Engineer: The target is a THUMP domain-containing protein from Nitrososphaerota.

Target sequence: MTGSGQQGSAISVKARAICGPTESEEKIRQAIVRALGLTREPSFTAHKLTGVFGEPITVLETELAGMDAEAALRRLEESLPSGYLEAGTESAGRVKTIHVRLNKQFALLGVIQPVSEDAIKIEIRIRKEY

Starting binder: MSEFIKKLIKVSVVDPEKAEKFLEMFYKKVAKILKSNLSPEEKEKKIKEAMEYFAKKFHFEELLELLMMLQ

The predicted pose of the binder on its target:
């Protein structure tokens, strides 16, 4: 069941999340790290924004390639139903893109849980093999 | 009980210092609503909306659910 959709190789895994006005940037980074199954922190880009009520907001973003991207893909395939992954999949030519949205709080604690809002947004790009 | 709250803080994405600053911002916004020329009913509606927005930022119910699952 899990793993049966592993065709092709991961080109990249991009992840981003909003660090809201009450949230720790360090813990949001760790939530992303744990969601992706990484053993050490990757490089993050931080975009500082201001919310509609003047509150500080930071968008944290990272991109994986190579073995790290492949490992993250495997972790997510093992942790999520294939129906969820298929529903989040788009194809364009030889590239398949999988969209995943995970709960930040659950991810910090090592639990992979889909959520629709205030998510860790993950984009997995896969080169299909022909 | 104090130890339980400390555990919740440690496992939450919430930063207590940022939460205090956000709470201060919330109170200032509520004060502005109360001083406005809105009707009492509109003031109550806006304050309730602000309270709901604020409460979502603390993740408390999610944390309890997770802790119950992980034992």
């Amino acid at each position: 069941m899990t793993g049966s959709g592993q065709q092709g190789s991961a080109i990249s895994v991009k992840a981003r999340a909003i660090c809201g006005p009450t949230e720790s940037e360090e813990k949001i980074r760790q939530a992303i790290v744990r969601a992706l199954g990484l053993t050490r922190e990757p490089s993050f880009t931080a975009h500082k924004l201001t919310g509609v009520f003047g509150e500080p907001i930071t968008v944290l973003e990272t991109e994986l390639a190579g073995m790290d991207a492949e490992a993250a893909l495997r972790r997510l395939e093992e942790s999520l139903p294939s129906g969820y992954l298929e529903a989040g999949t788009e194809s364009a030519g030889r590239v398949k893109t999988i969209h995943v949205r995970l709960n930040k709080q659950f991810a910090l604690l090592g639990v992979i849980q889909p959520v629709s809002e205030d998510a860790i947004k993950i984009e997995i790009r896969i080169r299909k093999e022909y | 009980m104090s130890e339980f709250i400390k555990k919740l803080i440690k496992v939450s994405v919430v930063d207590p210092e940022k939460a205090e600053k956000f709470l201060e911002m919330f109170y200032k916004k509520v004060a502005k609503i109360l001083k406005s020329n809105l009707s009492p009913e509109e003031k109550e509606k806006k304050i309730k909306e602000a309270m709901e927005y604020f409460a979502k930022k603390f993740h408390f119910e999610e944390l309890l659910e997770l802790l119950m699952m992980l034992q």

Analyst: Every structure and binding outcome here is a computational prediction, not a measurement.

Engineer: Would you expect the binder substitutions S12F, V13Q and M69S to destabilise the complex?

Analyst: Yes, it is likely destabilised by a large margin, and no reliable pose emerges. In the starting design, V13 nestles among the target's E23, I28, Q105 and L108, the backbone of S12 hydrogen-bonds to target K27, and M69 only grazes target F106. Polar glutamine may suit the partly hydrophobic site of V13 poorly, though its effect is not isolated.

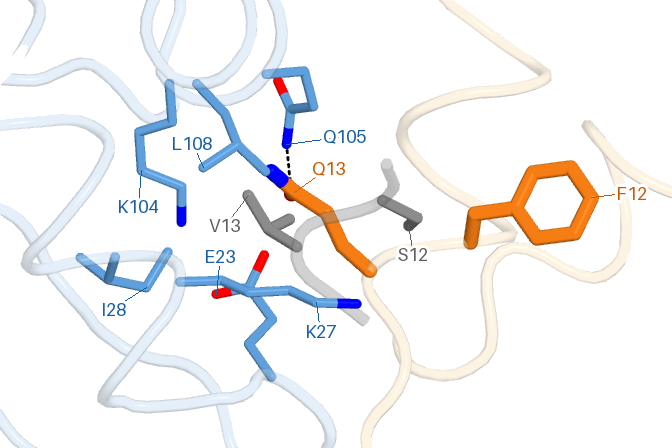
Binder V13Q and S12F near target K27, I28, Q105 and L108, with old side chains gray, new ones orange and target residues blue. In every panel, a dashed line is a polar contact in that particular model; the text follows the consensus of the predictions, so the two can differ.

Engineer: Rate D15M with L70M: helps, hurts, or neutral?

Analyst: It is predicted to hurt badly, leaving no dependable pose. Binder D15 lies against target S24 and makes a backbone-to-backbone hydrogen bond with target T22, whereas L70 has no lasting contact. Aspartate often steadies a turn at the start of a helix, so replacing it may unsettle this loop.

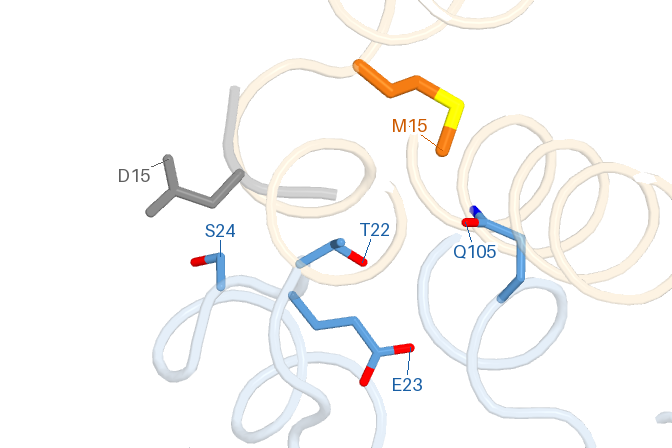
Binder D15M, laid onto the earlier pose, near target T22, E23 and S24.

Engineer: Comment on whether S12W, D15N and F22N favour or disfavour binding.

Analyst: They strongly disfavour predicted binding, again without a trustworthy pose. Two alter the same loop, and F22N removes a ring that rests on the target's P21, T22 and E55. Small, polar asparagine probably cannot cover that surface.

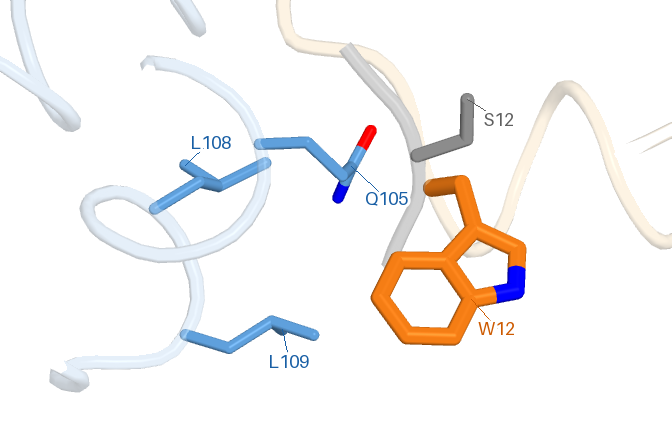
Binder S12W, laid onto the earlier pose, near target Q105, L108 and L109.

Engineer: Would V11K, V13L and E61Y destabilise the complex?

Analyst: No, it is likely stabilised, and this variant becomes the running best. Binder L13 keeps the valine's contacts, including backbone hydrogen bonds to target S24 and Q105, and also reaches target K27 and K104. Binder K11 meets target Q105 and L109 as before, and Y61 makes no consistent contact. Fuller packing by the longer leucine is the most plausible explanation.

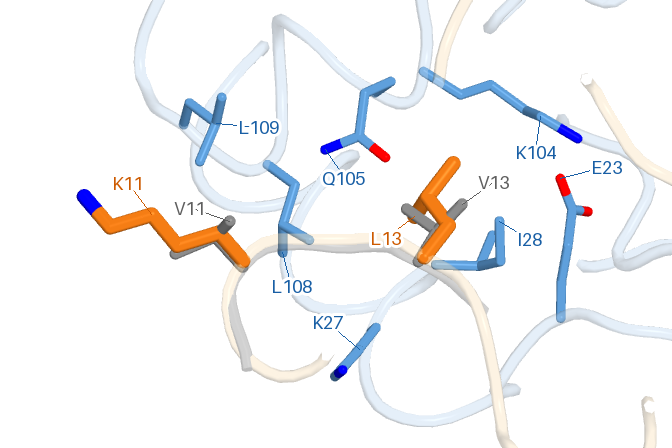
Binder V13L and V11K near target K27, I28, K104, Q105, L108 and L109.

Engineer: How do you rate A19L with A31G?

Analyst: Neutral in the prediction, so neither is kept. Binder L19 touches target T22 just as alanine does, and position 31 stays off the interface. Binder F54 gains contact with target F53, while binder K18 loses its hydrogen bond to target G20 and binder F58 leaves target T22. These shifts may cancel.

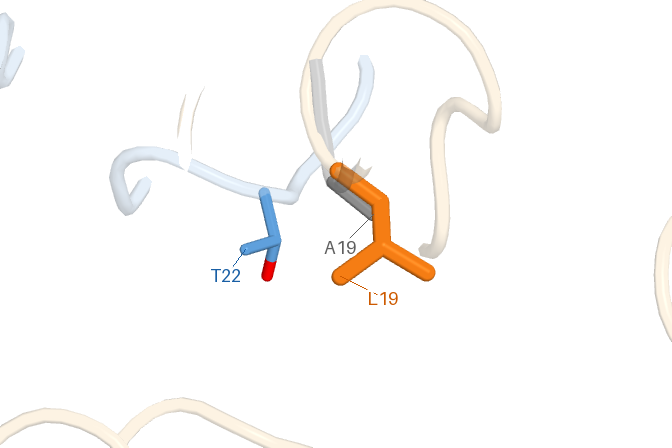
Binder A19L beside target T22.

Engineer: Do S12M, V14W and F22I favour or disfavour binding?

Analyst: They disfavour it in the model, and are dropped. Binder M12 adds contact with target Q105 and W14 only skims the surface, but I22 no longer reaches target E55. Binder K10 and K18 also lose hydrogen bonds to target K27 and G20, respectively. Isoleucine may be too compact to replace the ring.

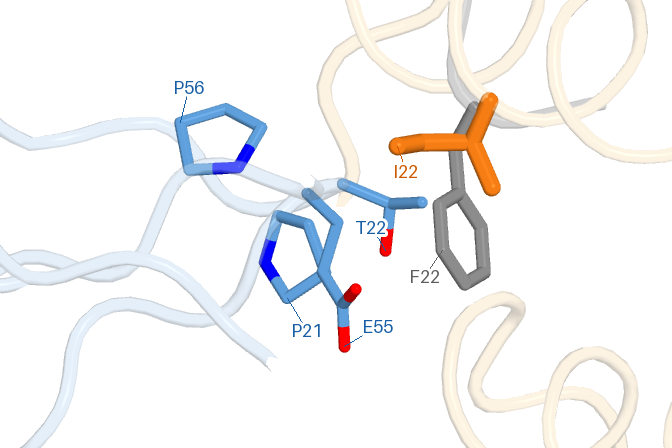
Binder F22I near target P21, T22 and E55.

Engineer: Would you expect I9Y, S12A and Y53W to destabilise the complex?

Analyst: Yes, it is likely destabilised. Binder positions 9 and 12 still bond to target K27 through their backbones. In helix 3, binder W53 retains the tyrosine's hydrogen bond to target E55 and its contact with target F53, but loses V52, and binder K18 and F58 shed contacts too. The larger ring may fit less snugly here.

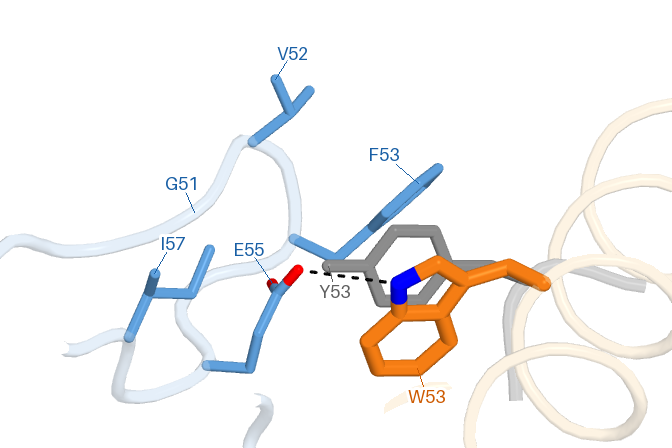
Binder Y53W near target V52, F53 and E55.

Engineer: Rate K29E with F58L.

Analyst: They are predicted to be neutral, and the running best stands. Binder E29 still leans on target F53, suggesting that the side chain's carbon stem matters more than its charge. Binder L58 preserves the hydrophobic contact with target T22.

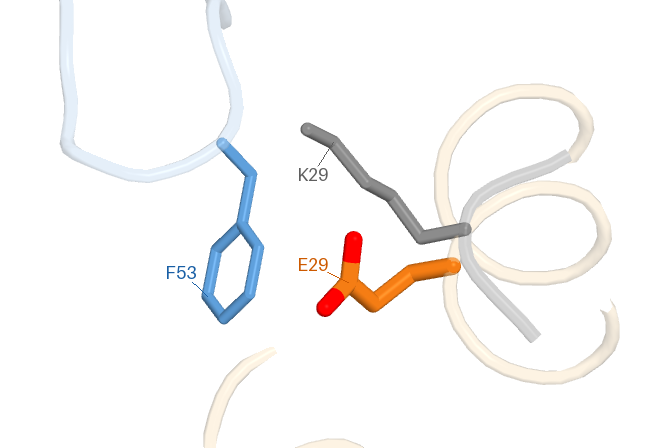
Binder K29E beside target F53.

Engineer: Comment on K18H, E62D and E65I.

Analyst: They favour predicted binding, and all are carried forward. Binder H18 gives up the lysine's contacts with target G20 and P21, but stays against T22 and bonded to the E23 backbone. Binder D62 now hydrogen-bonds to target T22, where the glutamate only brushed N103, and I65 has no regular partner. Binder F22 and F26 also gain target F53, and binder Y53 bonds to the target's V52 backbone. These gains may outweigh the backbone bonds lost by binder K10 and K57, but no one substitution can be credited.

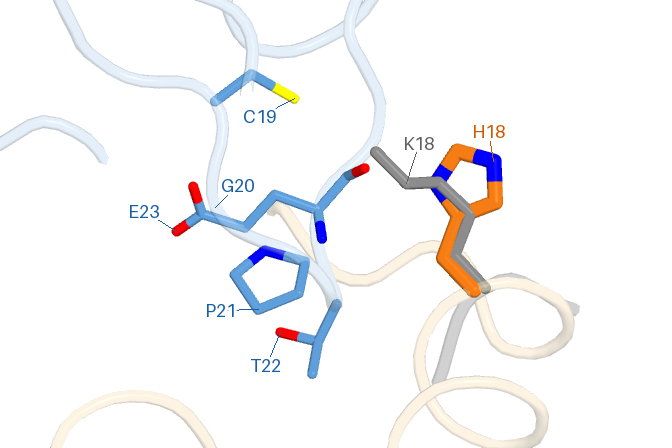
Binder K18H near target G20, P21, T22 and E23.

Engineer: Would S12D, D15H and A19Q destabilise the complex?

Analyst: Yes, likely severely, as no convincing pose is found. The original binder residues hold target K27, S24 and T22, largely through backbone hydrogen bonds. Those depend on the loop's shape, which the new side chains may disturb.

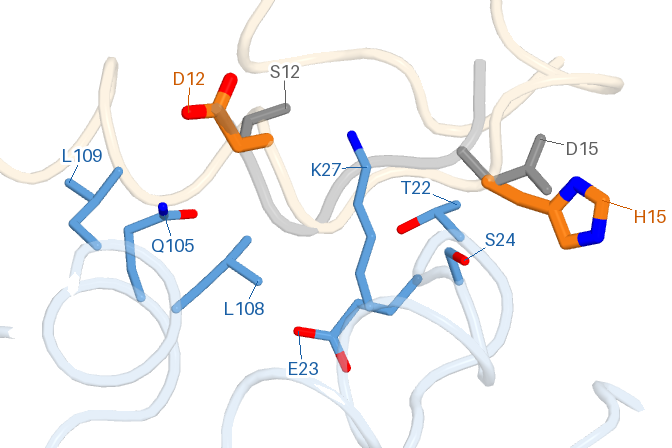
Binder D15H and S12D near target T22, S24 and K27.

Engineer: Does F26L with F58Y help or hurt?

Analyst: It hurts, by the prediction. Binder L26 loses the phenylalanine's contact with target F53. Binder Y58 moves from target T22 to P21 and E55, hydrogen-bonding to the latter, while the bonds from binder Y53 to target V52 and binder D62 to target T22 disappear. The new bond apparently does not repay those losses.

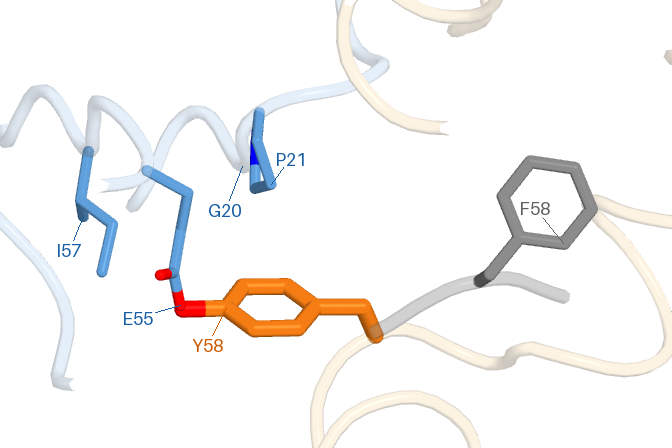
Binder F58Y near target P21 and E55, with the old binder laid onto the new pose.

Engineer: Do L13F and F22Y favour or disfavour binding?

Analyst: They are computed to disfavour it heavily. Binder F13 loses the leucine's contacts with target K27 and L108, and binder Y22, F26 and A50 all part from target F53. Hydrogen bonds appear elsewhere, yet the variant still falls far behind. A rigid ring at position 13 may seat poorly and shift the binder, though the added hydroxyl at 22 could contribute.

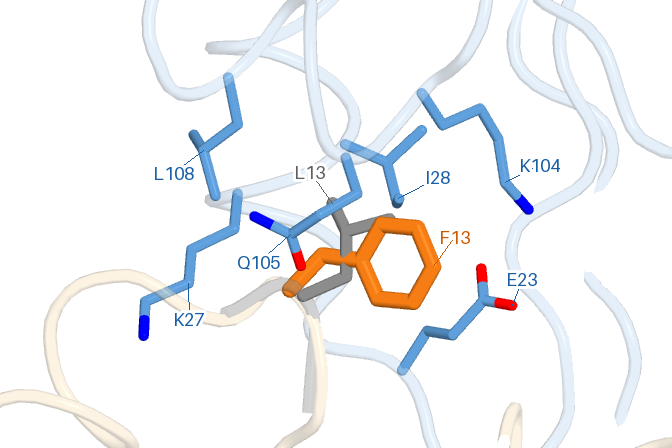
Binder L13F near target K27, I28, Q105 and L108.

Engineer: Would you expect F26W, Y53M and F58Q to destabilise the complex?

Analyst: Yes, it is likely destabilised. Binder W26 and Q58 lose their hold on target F53 and T22, respectively. Binder M53 still touches target F53 but, lacking tyrosine's hydroxyl, bonds to neither V52 nor E55. Binder A50 and F54 also leave target F53, so the grip on that loop seems to loosen.

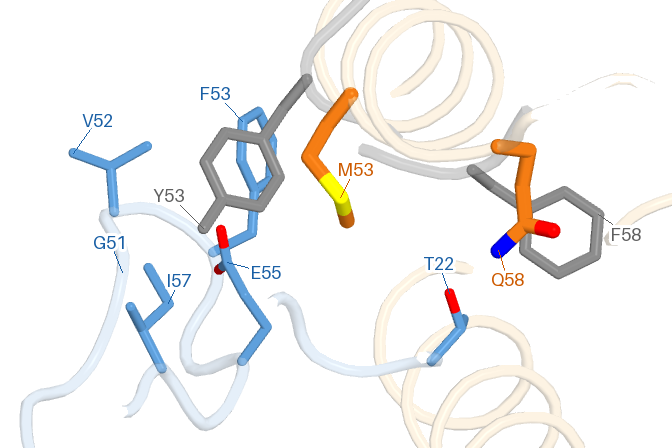
Binder Y53M and F58Q near target T22, V52, F53 and E55.

Engineer: Rate S12M, F22V and M25P.

Analyst: They are predicted to hurt greatly, with no credible pose. Besides altering the loop at 12, they shrink binder F22, which spans target P21, T22, F53 and E55, and remove binder M25, which covers target G54 and E55. Proline lacks the amide hydrogen a helix needs, so it may also distort helix 2.

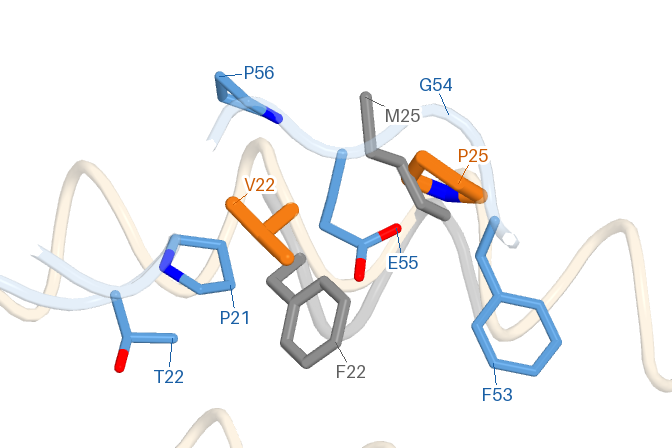
Binder F22V and M25P near target P21, T22, F53, G54 and E55.

Engineer: Comment on I5L with A19L.

Analyst: The pair favours binding in the model and becomes the running best. Binder L5 stays off the interface, and L19 touches target T22 as alanine does. Further away, binder H59 and Y61 gain hydrogen bonds to target D118 and E23, while binder F58 leaves target T22. The substituted residues' own contacts do not explain the gain, and A19L is neutral in its earlier pairing.

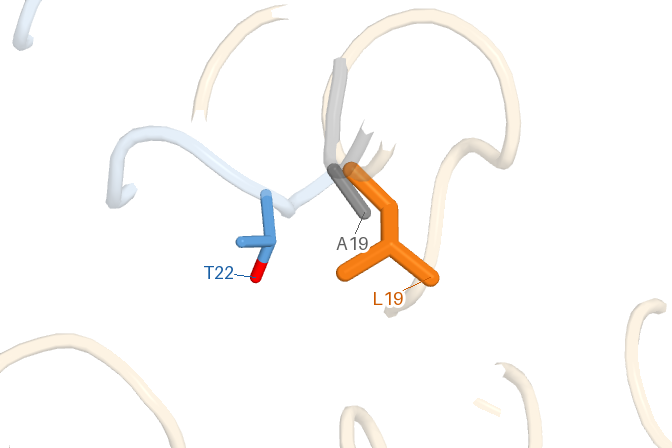
Binder A19L next to target T22.

Engineer: Would L13V and K57Q destabilise the complex?

Analyst: Yes, it is likely destabilised. Binder Q57 keeps the lysine's contact with target P21, but V13 no longer reaches target K27 and K104. Binder V14 and Y61 also lose hydrogen bonds to target K27 and E23. This reverses the earlier packing gain, supporting the inference that leucine fits best.

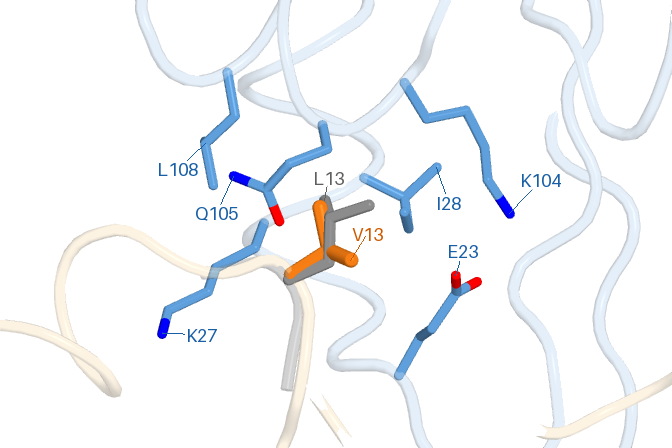
Binder L13V near target K27, I28, K104 and L108.

Engineer: Which design is best overall?

Analyst: The one carrying I5L, V11K, V13L, K18H, A19L, E61Y, E62D and E65I. Its interface is confidently modelled, and it is predicted to bind far better than the start.

Final sequence: MSEFLKKLIKKSLVDPEHLEKFLEMFYKKVAKILKSNLSPEEKEKKIKEAMEYFAKKFHFYDLLILLMMLQ

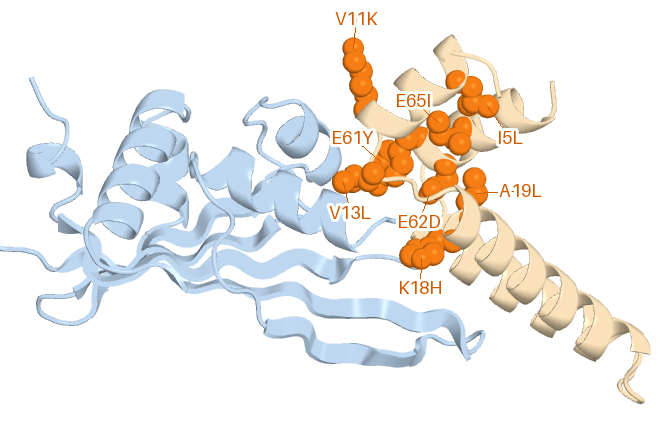
The final complex, with the target pale blue, the binder pale orange and side chains that differ from the start as orange spheres.

Engineer: What does this target want from a binder?

Analyst: The predictions favour a loop that makes backbone hydrogen bonds to target T22, S24, K27 and Q105, with leucine at binder position 13 filling the site by target I28, K104 and L108. They also favour binder F22, M25, F26 and Y53 gathered around the target's V52 to E55 stretch, the tyrosine supplying both a ring and a hydrogen bond donor. Binder H18, H59, Y61 and D62 add polar contacts with target T22, E23 and D118, while positions 19 and 29 appear more tolerant.

Every variant replacing binder S12, D15, F22, F26 or Y53 is predicted to bind worse, although always alongside other substitutions. On that evidence, leave those residues alone, and avoid a smaller, polar or aromatic side chain at 13 and proline within helix 2.